Fitting a nanobody to a DUF2251 domain

The site on this DUF2251 domain-containing protein from Bacteroidota posed a problem of mixed chemistry. Its strands and loops put aromatic and aliphatic side chains among charged and polar groups, so a binder had to cover greasy surface without stranding hydrogen-bonding partners. All structures and outcomes here were computed, and none was measured.

Target: MILDLEGTLTVGEDCAFKSMSPVSSFGVVFEDDTNTGYLYAIDNNPNLEMMILDAVHIYNVADVTDKQKPCSIKIAWTDDGQFASLLINNYCHAIFDFKNQLGYCRNAFPPPNGEWSDAGERIPLTDQLINELLS

Starting nanobody: QVQLQESGGGLVQPGGSLRLSCTASESSLIPLAMGWYRQISGKERELVARIGIDGDYTDYSDSVKGRFTITRDNTKNTVYLQMNSLKRGDTAVYYCNALVLRGGGSYDIWGQGTQVTVSS

Folding the sequences together gives this model.
Amino acid sequence: MILDLEGTLTVGEDCAFKSMSPVSSFGVVFEDDTNTGYLYAIDNNPNLEMMILDAVHIYNVADVTDKQKPCSIKIAWTDDGQFASLLINNYCHAIFDFKNQLGYCRNAFPPPNGEWSDAGERIPLTDQLINELLS
Amino acid sequence: QVQLQESGGGLVQPGGSLRLSCTASESSLIPLAMGWYRQISGKERELVARIGIDGDYTDYSDSVKGRFTITRDNTKNTVYLQMNSLKRGDTAVYYCNALVLRGGGSYDIWGQGTQVTVSS
């Protein structure tokens, strides 16, 4: 695992964090728009008509307690660039699999609606699944 | 809301140069891609150049390749188009475009356009 991003997140403050793959044009962006937090899988190749591959829901700001307390935010990649993980306070909220074109988050929301929309229904991210994907 | 402000258009002689600039108004957002399109009178809007989020990847239409250069400064949320060796056929309204992320989706935003006129 390559830890590419370490930062501080205050939930509900407008922000964005990006991390680009070590080996490809793929990347991820986390964005809090003051209402919701989302992680996006992107392709930074501008020859493509659509740059958003997938988007997974992380939180609704209204549902988060202790918003004024800063969180750690981290984005890590496997060395081959297949997997990217989002960690908030060292808890894994999301994983993108760029090889198999799958996005995972804890509540399995929203249904795929970007370039990876043909990948089928989401399954919820669990600690068991994290171990299976990243082992 | 992100808004785009273009500048740098004008009147220039054939063989001349212009530099277009476009700034995104809300610096807390990261536009995915930025670029320039143009509309030649009587034609549909067409791609001129696009640049990826880090500036590592660019795409140019064949008609401008080798003459135009797109660059991006993320510290200023600004994209530039250096236009060299301008031809009368480059006369058009040039529009800045940005693809932005918000609320689980993406949205194209467009500038109001800046006129470039190549005439002697």
């Amino acid at each position: 695992m390559i830890l590419d991003l370490e930062g501080t997140l205050t939930v509900g403050e407008d922000c964005a964090f990006k991390s680009m793959s070590p080996v490809s044009s793929f990347g991820v962006v986390f964005e809090d728009d003051t209402n919701t937090g989302y992680l996006y899988a992107i392709d930074n190749n501008p020859n493509l008509e659509m740059m958003i591959l997938d988007a997974v829901h992380i939180y609704n700001v209204a549902d988060v307690t202790d918003k004024q307390k800063p969180c750690s935010i981290k984005i890590a990649w496997t060395d081959d660039g297949q997997f990217a993980s989002l960690l908030i306070n060292n808890y894994c909220h999301a994983i993108f699999d760029f090889k198999n074109q799958l996005g995972y988050c804890r509540n399995a929301f929203p249904p795929p609606n970007g370039e990876w929309s043909d990948a089928g229904e989401r399954i919820p991210l669990t600690d068991q699944l994290i171990n299976e994907l990243l082992s | 809301q992100v808004q785009l402000q273009e500048s740098g258009g004008g009147l220039v002689q054939p063989g001349g140069s212009l530099r277009l600039s476009c700034t995104a108004s809300e610096s807390s957002l990261i536009p995915l891609a930025m670029g320039w399109y143009r509309q030649i009178s009587g034609k549909e809007r067409e791609l001129v150049a696009r640049i990826g989020i880090d500036g590592d990847y660019t795409d140019y239409s064949d008609s401008v390749k080798g003459r135009f250069t797109i660059t991006r400064d993320n510290t200023k949320n600004t994209v530039y188009l250096q236009m060299n060796s301008l031809k009368r056929g480059d006369t058009a309204v040039y529009y800045c475009n940005a693809l932005v992320l918000r609320g689980g989706g993406s949205y194209d935003i467009w500038g109001q356009g800046t006129q470039v006129t190549v005439s002697s």

Numbering is sequential along each chain, with no antibody scheme applied. Swaps were always in the nanobody, and each variant was compared with the reference, the best design up to that point.

1. With Gly103Leu in CDR3, predicted affinity worsened. The glycine backbone had hydrogen-bonded to target Glu31 and Asp33, whereas leucine only grazed Asp33, Thr36, Tyr38 and Tyr40. Neighbouring binder Arg102 also lost its bonds to target Asp14 and Asp33. The side chain probably disturbed the loop's close approach.

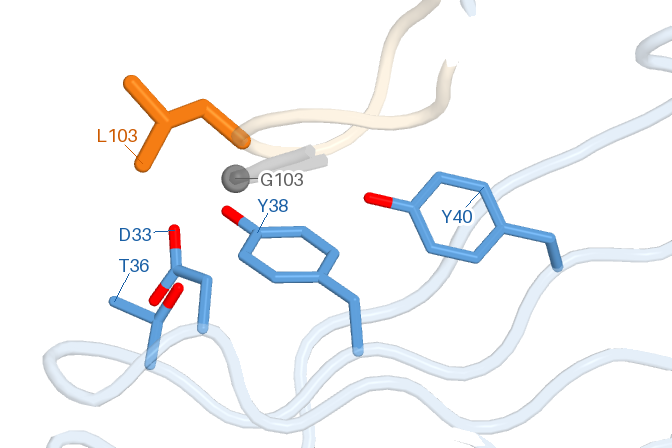
Gly103Leu beside target Asp33, Thr36, Tyr38 and Tyr40, with the old residue gray, the new one orange and the target's residues blue. Here and below, any dashes link polar atoms that lie close in one sampled model; the text goes by what most predictions agree on, which may be fewer bonds.

2. Judged against the reference, the Gly103Met variant's modelled hold was looser. Methionine gave up the same backbone bonds for the same glancing contacts. Since a flexible, unbranched chain also fell short, the difficulty seemed to lie in replacing glycine at all.

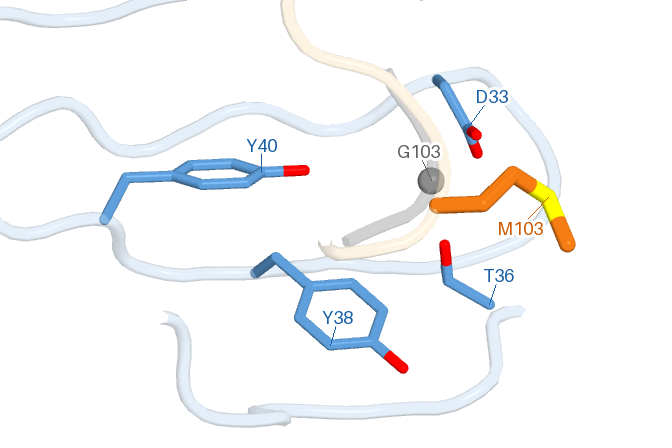
Gly103Met with target Asp33, Thr36, Tyr38 and Tyr40.

3. According to the prediction, Ser28Arg in CDR1 bound about as well as the reference. Serine had touched and hydrogen-bonded to target Asp14. Arginine kept the contact and bonded to that residue's backbone, but its charge yielded no salt bridge. The starting design remained the reference.

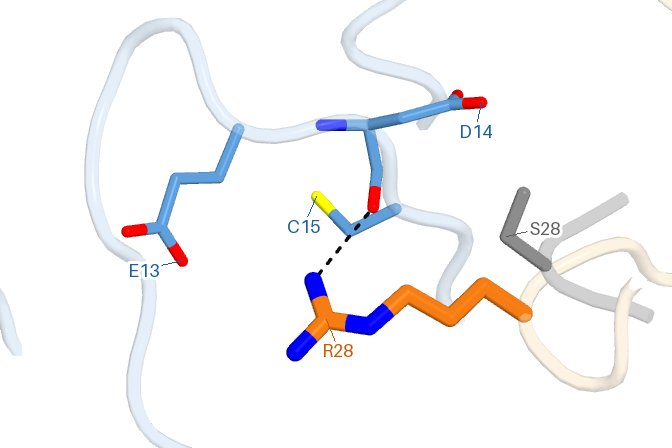
Ser28Arg near target Glu13, Asp14 and Cys15.

4. Predicted binding strength for Thr58Trp + Gly103Ile was far lower. Thr58, in CDR2, had only brushed target Pro46, while Gly103 had supplied backbone bonds. The variant could not be placed reliably on the target, leaving no new contacts to interpret. Isoleucine fitted the earlier trouble at 103, though the bulky tryptophan may have contributed.

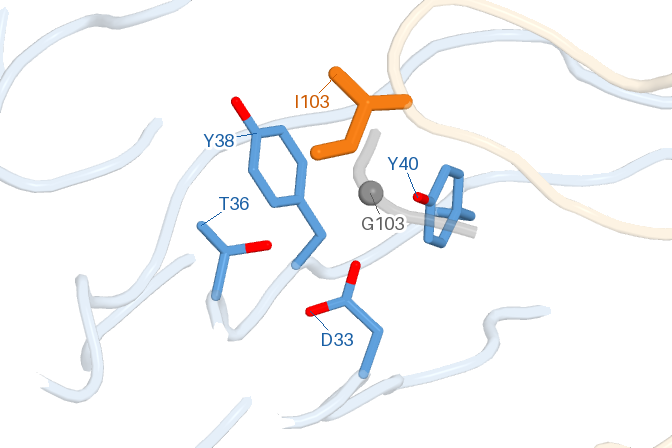
Gly103Ile with target Asp33, Thr36, Tyr38 and Tyr40.

5. Predicted affinity for Asp59Ser + Gly104Tyr went up, and this variant became the reference. In CDR2, Ser59 kept the aspartate's contact with target Pro46 and added a hydrogen bond to Asn47. In CDR3, Tyr104 traded glycine's backbone bond to target Tyr40 for packing against Tyr38, Ala55, His57, Phe109 and Pro110. Covering this largely nonpolar patch with a ring was a plausible source of the gain, but neither swap was tested alone.

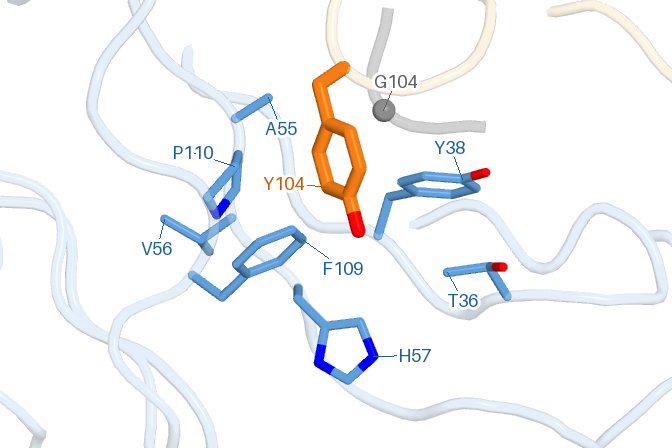
Gly104Tyr among target Tyr38, Ala55, His57, Phe109 and Pro110.

6. With Tyr57Thr in CDR2, predicted affinity was roughly maintained, and the reference stood. Tyrosine had lain against target Ser25, Asn44 and Pro46, of which threonine reached only Pro46. Binder Asp54 lost its salt bridge to target Lys18, but new hydrogen bonds, from binder Ile53's backbone to Lys18 and from Asp54 to Asn44, may have compensated.

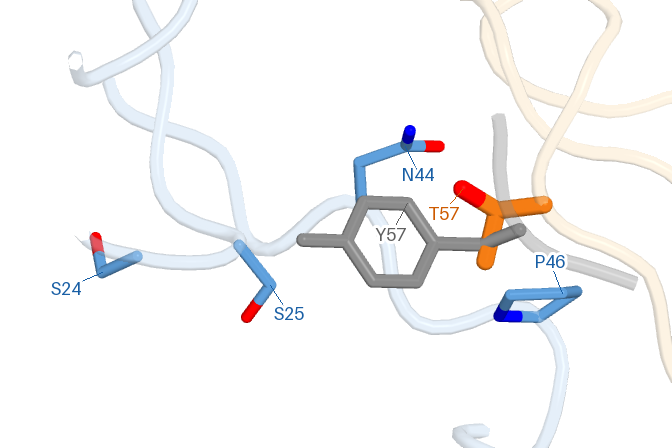
Tyr57Thr with target Ser24, Ser25, Asn44 and Pro46.

7. The modelled grip of Ile30Pro + Ile53Thr was looser than that of the reference. In CDR1, proline lost isoleucine's contact with target Ala16 and found no lasting replacement. In CDR2, Thr53 gained a hydrogen bond to target Lys18 and stayed against Met20 and Asn44, but no longer reached Ile42. Either loss of nonpolar contact could have been responsible.

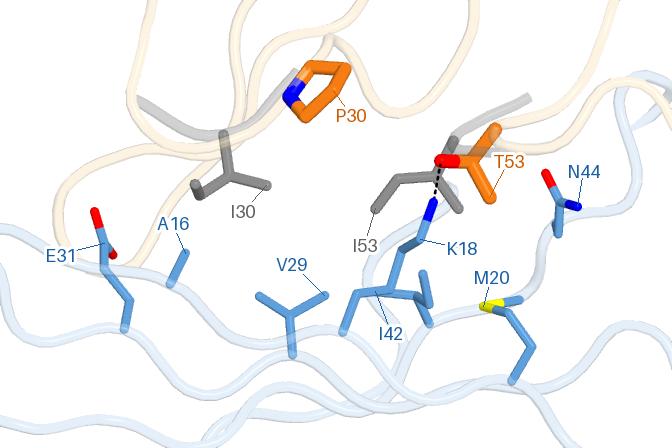
Ile30Pro and Ile53Thr with target Ala16, Lys18, Met20, Ile42 and Asn44.

8. Tyr104Thr + Ser106Gly, both in CDR3, was predicted to bind far worse than the reference. Of the patch that tyrosine had covered, threonine touched only target Tyr38. Position 106 skimmed target Ile52 both before and after. The uncovered patch was the likelier cause, although a glycine could also have loosened the loop.

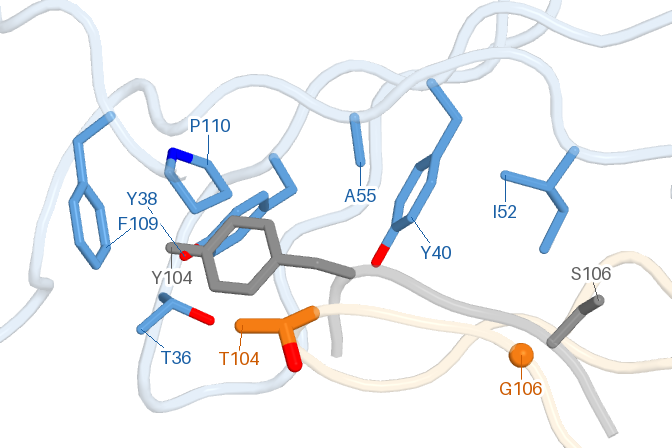
Tyr104Thr and Ser106Gly with target Tyr38, Ile52, Ala55, Phe109 and Pro110.

9. Computed binding strength for Arg50Val in CDR2 was lower. Arginine had hydrogen-bonded to the backbone of target Pro46 and Leu48, while valine kept only the packing against Pro46. Exposed loop carbonyls suit a long hydrogen-bond donor, which probably explained why a short hydrocarbon could not stand in.

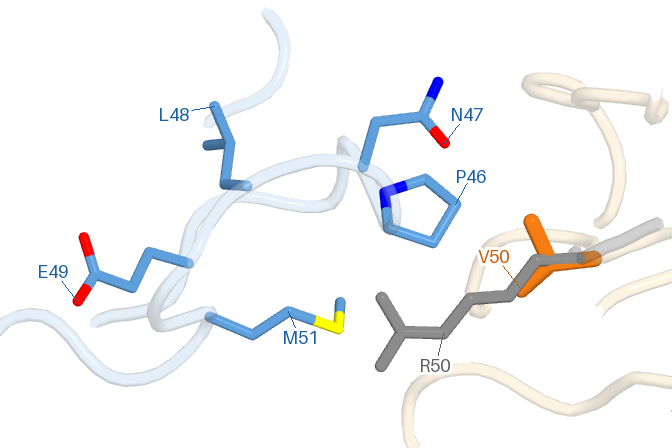
Arg50Val beside target Pro46, Asn47, Leu48 and Glu49.

10. Predicted affinity for Leu32Thr + Tyr104Met went down sharply. In CDR1, Thr32 kept leucine's contact with target Met51 but lost Ile42. Met104 retained target Tyr38, Ala55 and Pro110 and made a backbone bond to Tyr40, yet missed His57 and Phe109. Both swaps thinned the packing, and their effects could not be separated.

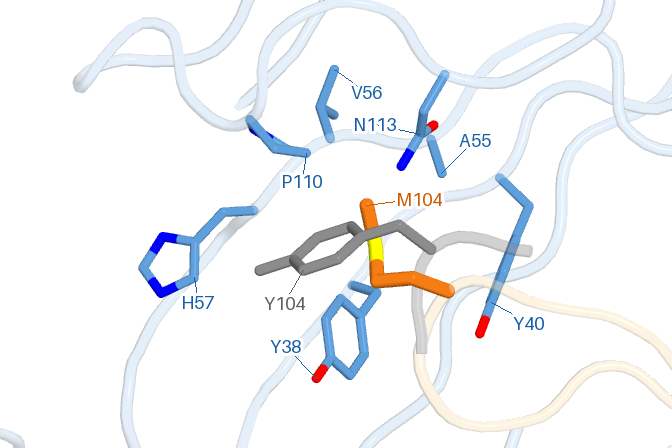
Tyr104Met with target Tyr38, Tyr40, Ala55, His57 and Pro110.

11. With Leu99Glu in CDR3, predicted affinity improved, and this variant became the reference. Leucine had simply rested against target Met51. Glutamate lay along both Met50 and Met51 and hydrogen-bonded to the backbone of Met51 and Ile52. This stretch looked greasy, but its backbone amides apparently offered partners for a carboxylate that leucine could not use.

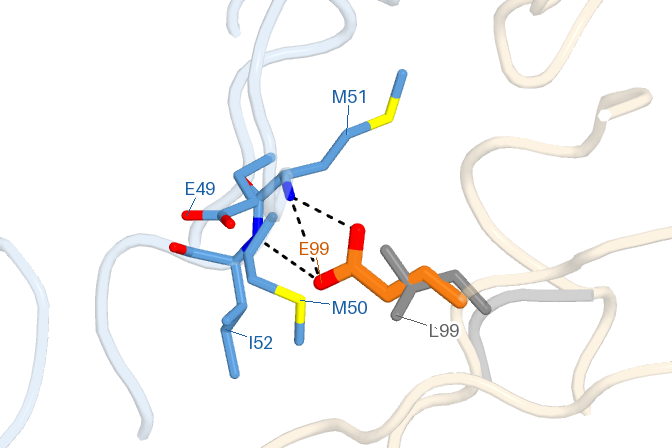
Leu99Glu alongside target Glu49, Met50, Met51 and Ile52.

12. Against the new reference, the modelled hold of Thr58Arg + Ser106Asp was far looser. Arg58, like threonine, hardly met target Pro46. Ser106 had sat against target Ile52, whereas aspartate made no persistent contact, and binder Tyr107 now met Ile52 and Tyr40. A charge beside nonpolar surface may have rearranged CDR3, though the arginine could not be excluded as a cause.

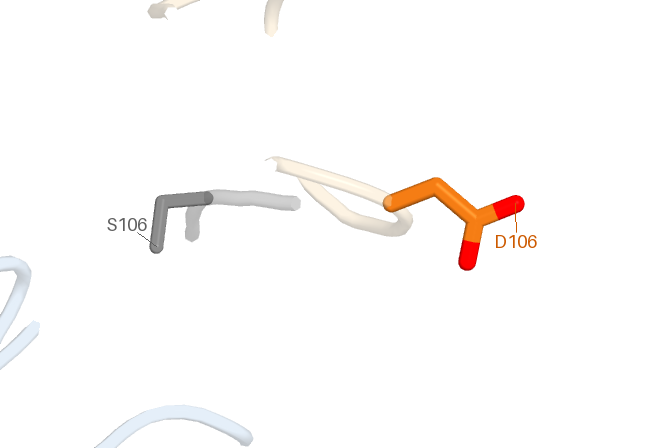
Ser106Asp, with the old binder laid onto the new pose and no target residue near enough to draw.

13. According to the prediction, Glu99Arg bound far worse than the reference. The packing against target Met50 and Met51 and the bonds to the Met51 and Ile52 backbone all vanished, replaced by a bond to the backbone of Glu49. Arginine donates hydrogen bonds where glutamate accepts them, which supported the idea that this spot needed an acceptor.

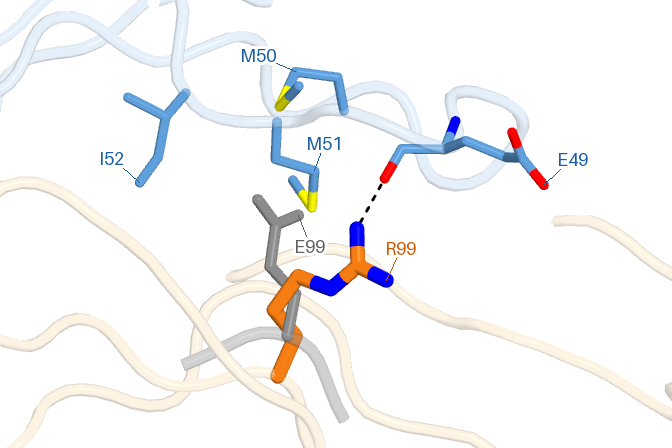
Glu99Arg with target Glu49, Met50, Met51 and Ile52.

14. Binding for Arg50Ile + Ser59Thr was computed to be weaker than for the reference. Thr59 reproduced serine's contacts with target Pro46 and Asn47. Ile50 still touched Pro46 but lost the hydrogen bond to its backbone, as valine had, making it the more probable cause.

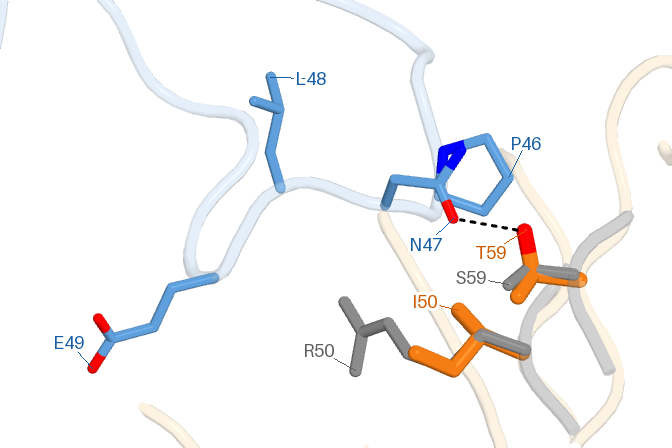
Arg50Ile and Ser59Thr with target Pro46, Asn47, Leu48 and Glu49.

15. Predicted affinity for Ile53Val + Leu101Phe fell steeply. Val53 kept target Lys18 and Asn44 but lost Ile42 and Met51. In CDR3, Phe101 retained leucine's contacts with target Val29, Tyr40 and Ile52 and added Ile42. The contacts alone did not explain so large a drop.

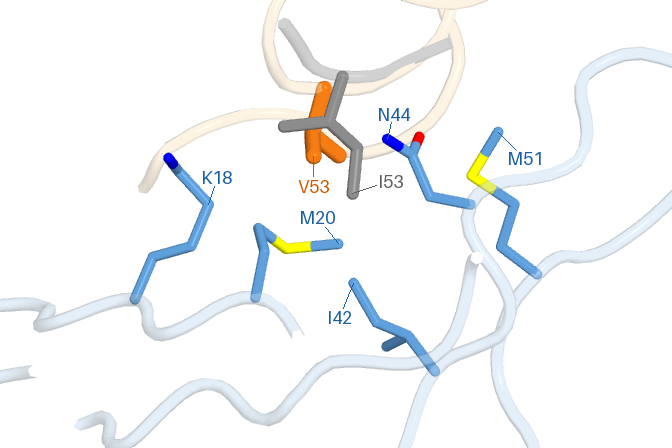
Ile53Val with target Lys18, Met20, Ile42, Asn44 and Met51.

16. With Ile53Val + Arg102His, predicted affinity was about unchanged, and the reference stood. Valine again lost target Ile42 and Met51, this time picking up Met20. In CDR3, histidine only grazed target Tyr40, as arginine had in the reference. Valine's acceptability here pointed to Phe101 as the previous variant's problem, perhaps through crowding, although that swap was never isolated.

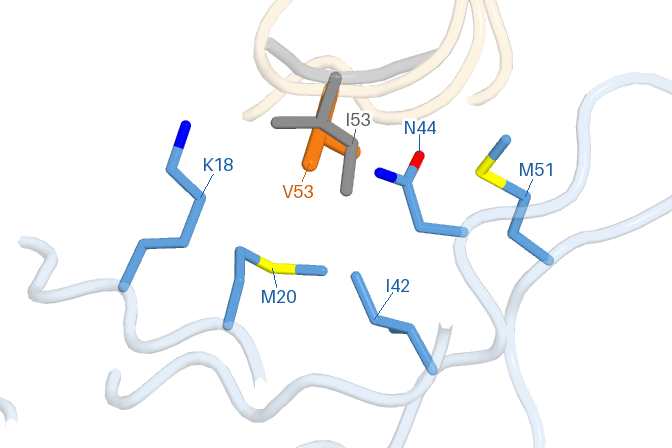
Ile53Val, in the variant also carrying Arg102His, with target Lys18, Met20, Ile42, Asn44 and Met51.

The best design overall was variant 11, carrying Asp59Ser + Leu99Glu + Gly104Tyr. It was predicted to bind far better than the start, with a confidently modelled interface.

Final nanobody: QVQLQESGGGLVQPGGSLRLSCTASESSLIPLAMGWYRQISGKERELVARIGIDGDYTSYSDSVKGRFTITRDNTKNTVYLQMNSLKRGDTAVYYCNAEVLRGYGSYDIWGQGTQVTVSS

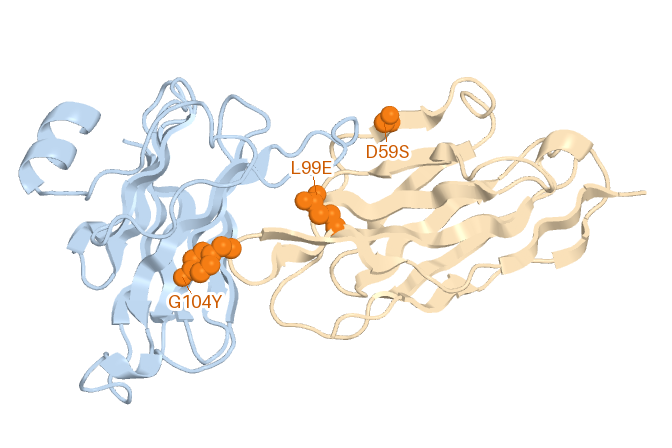
The whole final complex, with the target pale blue, the binder pale orange and the side chains that differ from the start as orange spheres.

For this target, the predictions favored an interface led by CDR3. They preferred an acceptor, glutamate, at binder position 99 for the backbone of target Met51 and Ile52, and glycine at 103. Designs also fared best with a broad aromatic, tyrosine, at 104 over target Tyr38, His57, Phe109 and Pro110, leucine at 101 and serine at 106, although that evidence came from paired swaps. Outside CDR3, the predictions favored a long donor, Arg50, for the target's Pro46 loop, with a small hydroxyl at 59 facing Asn47 and aliphatic residues at 32 and 53 near Ile42 and Met51. Positions 28, 57 and 102 tolerated the swaps tried.

The clearest things to avoid were a bulky side chain at 103, a positive charge at 99 and a short hydrocarbon at 50. Less certainly, the predictions also argued against shrinking 104, enlarging 101 or putting an acid at 106.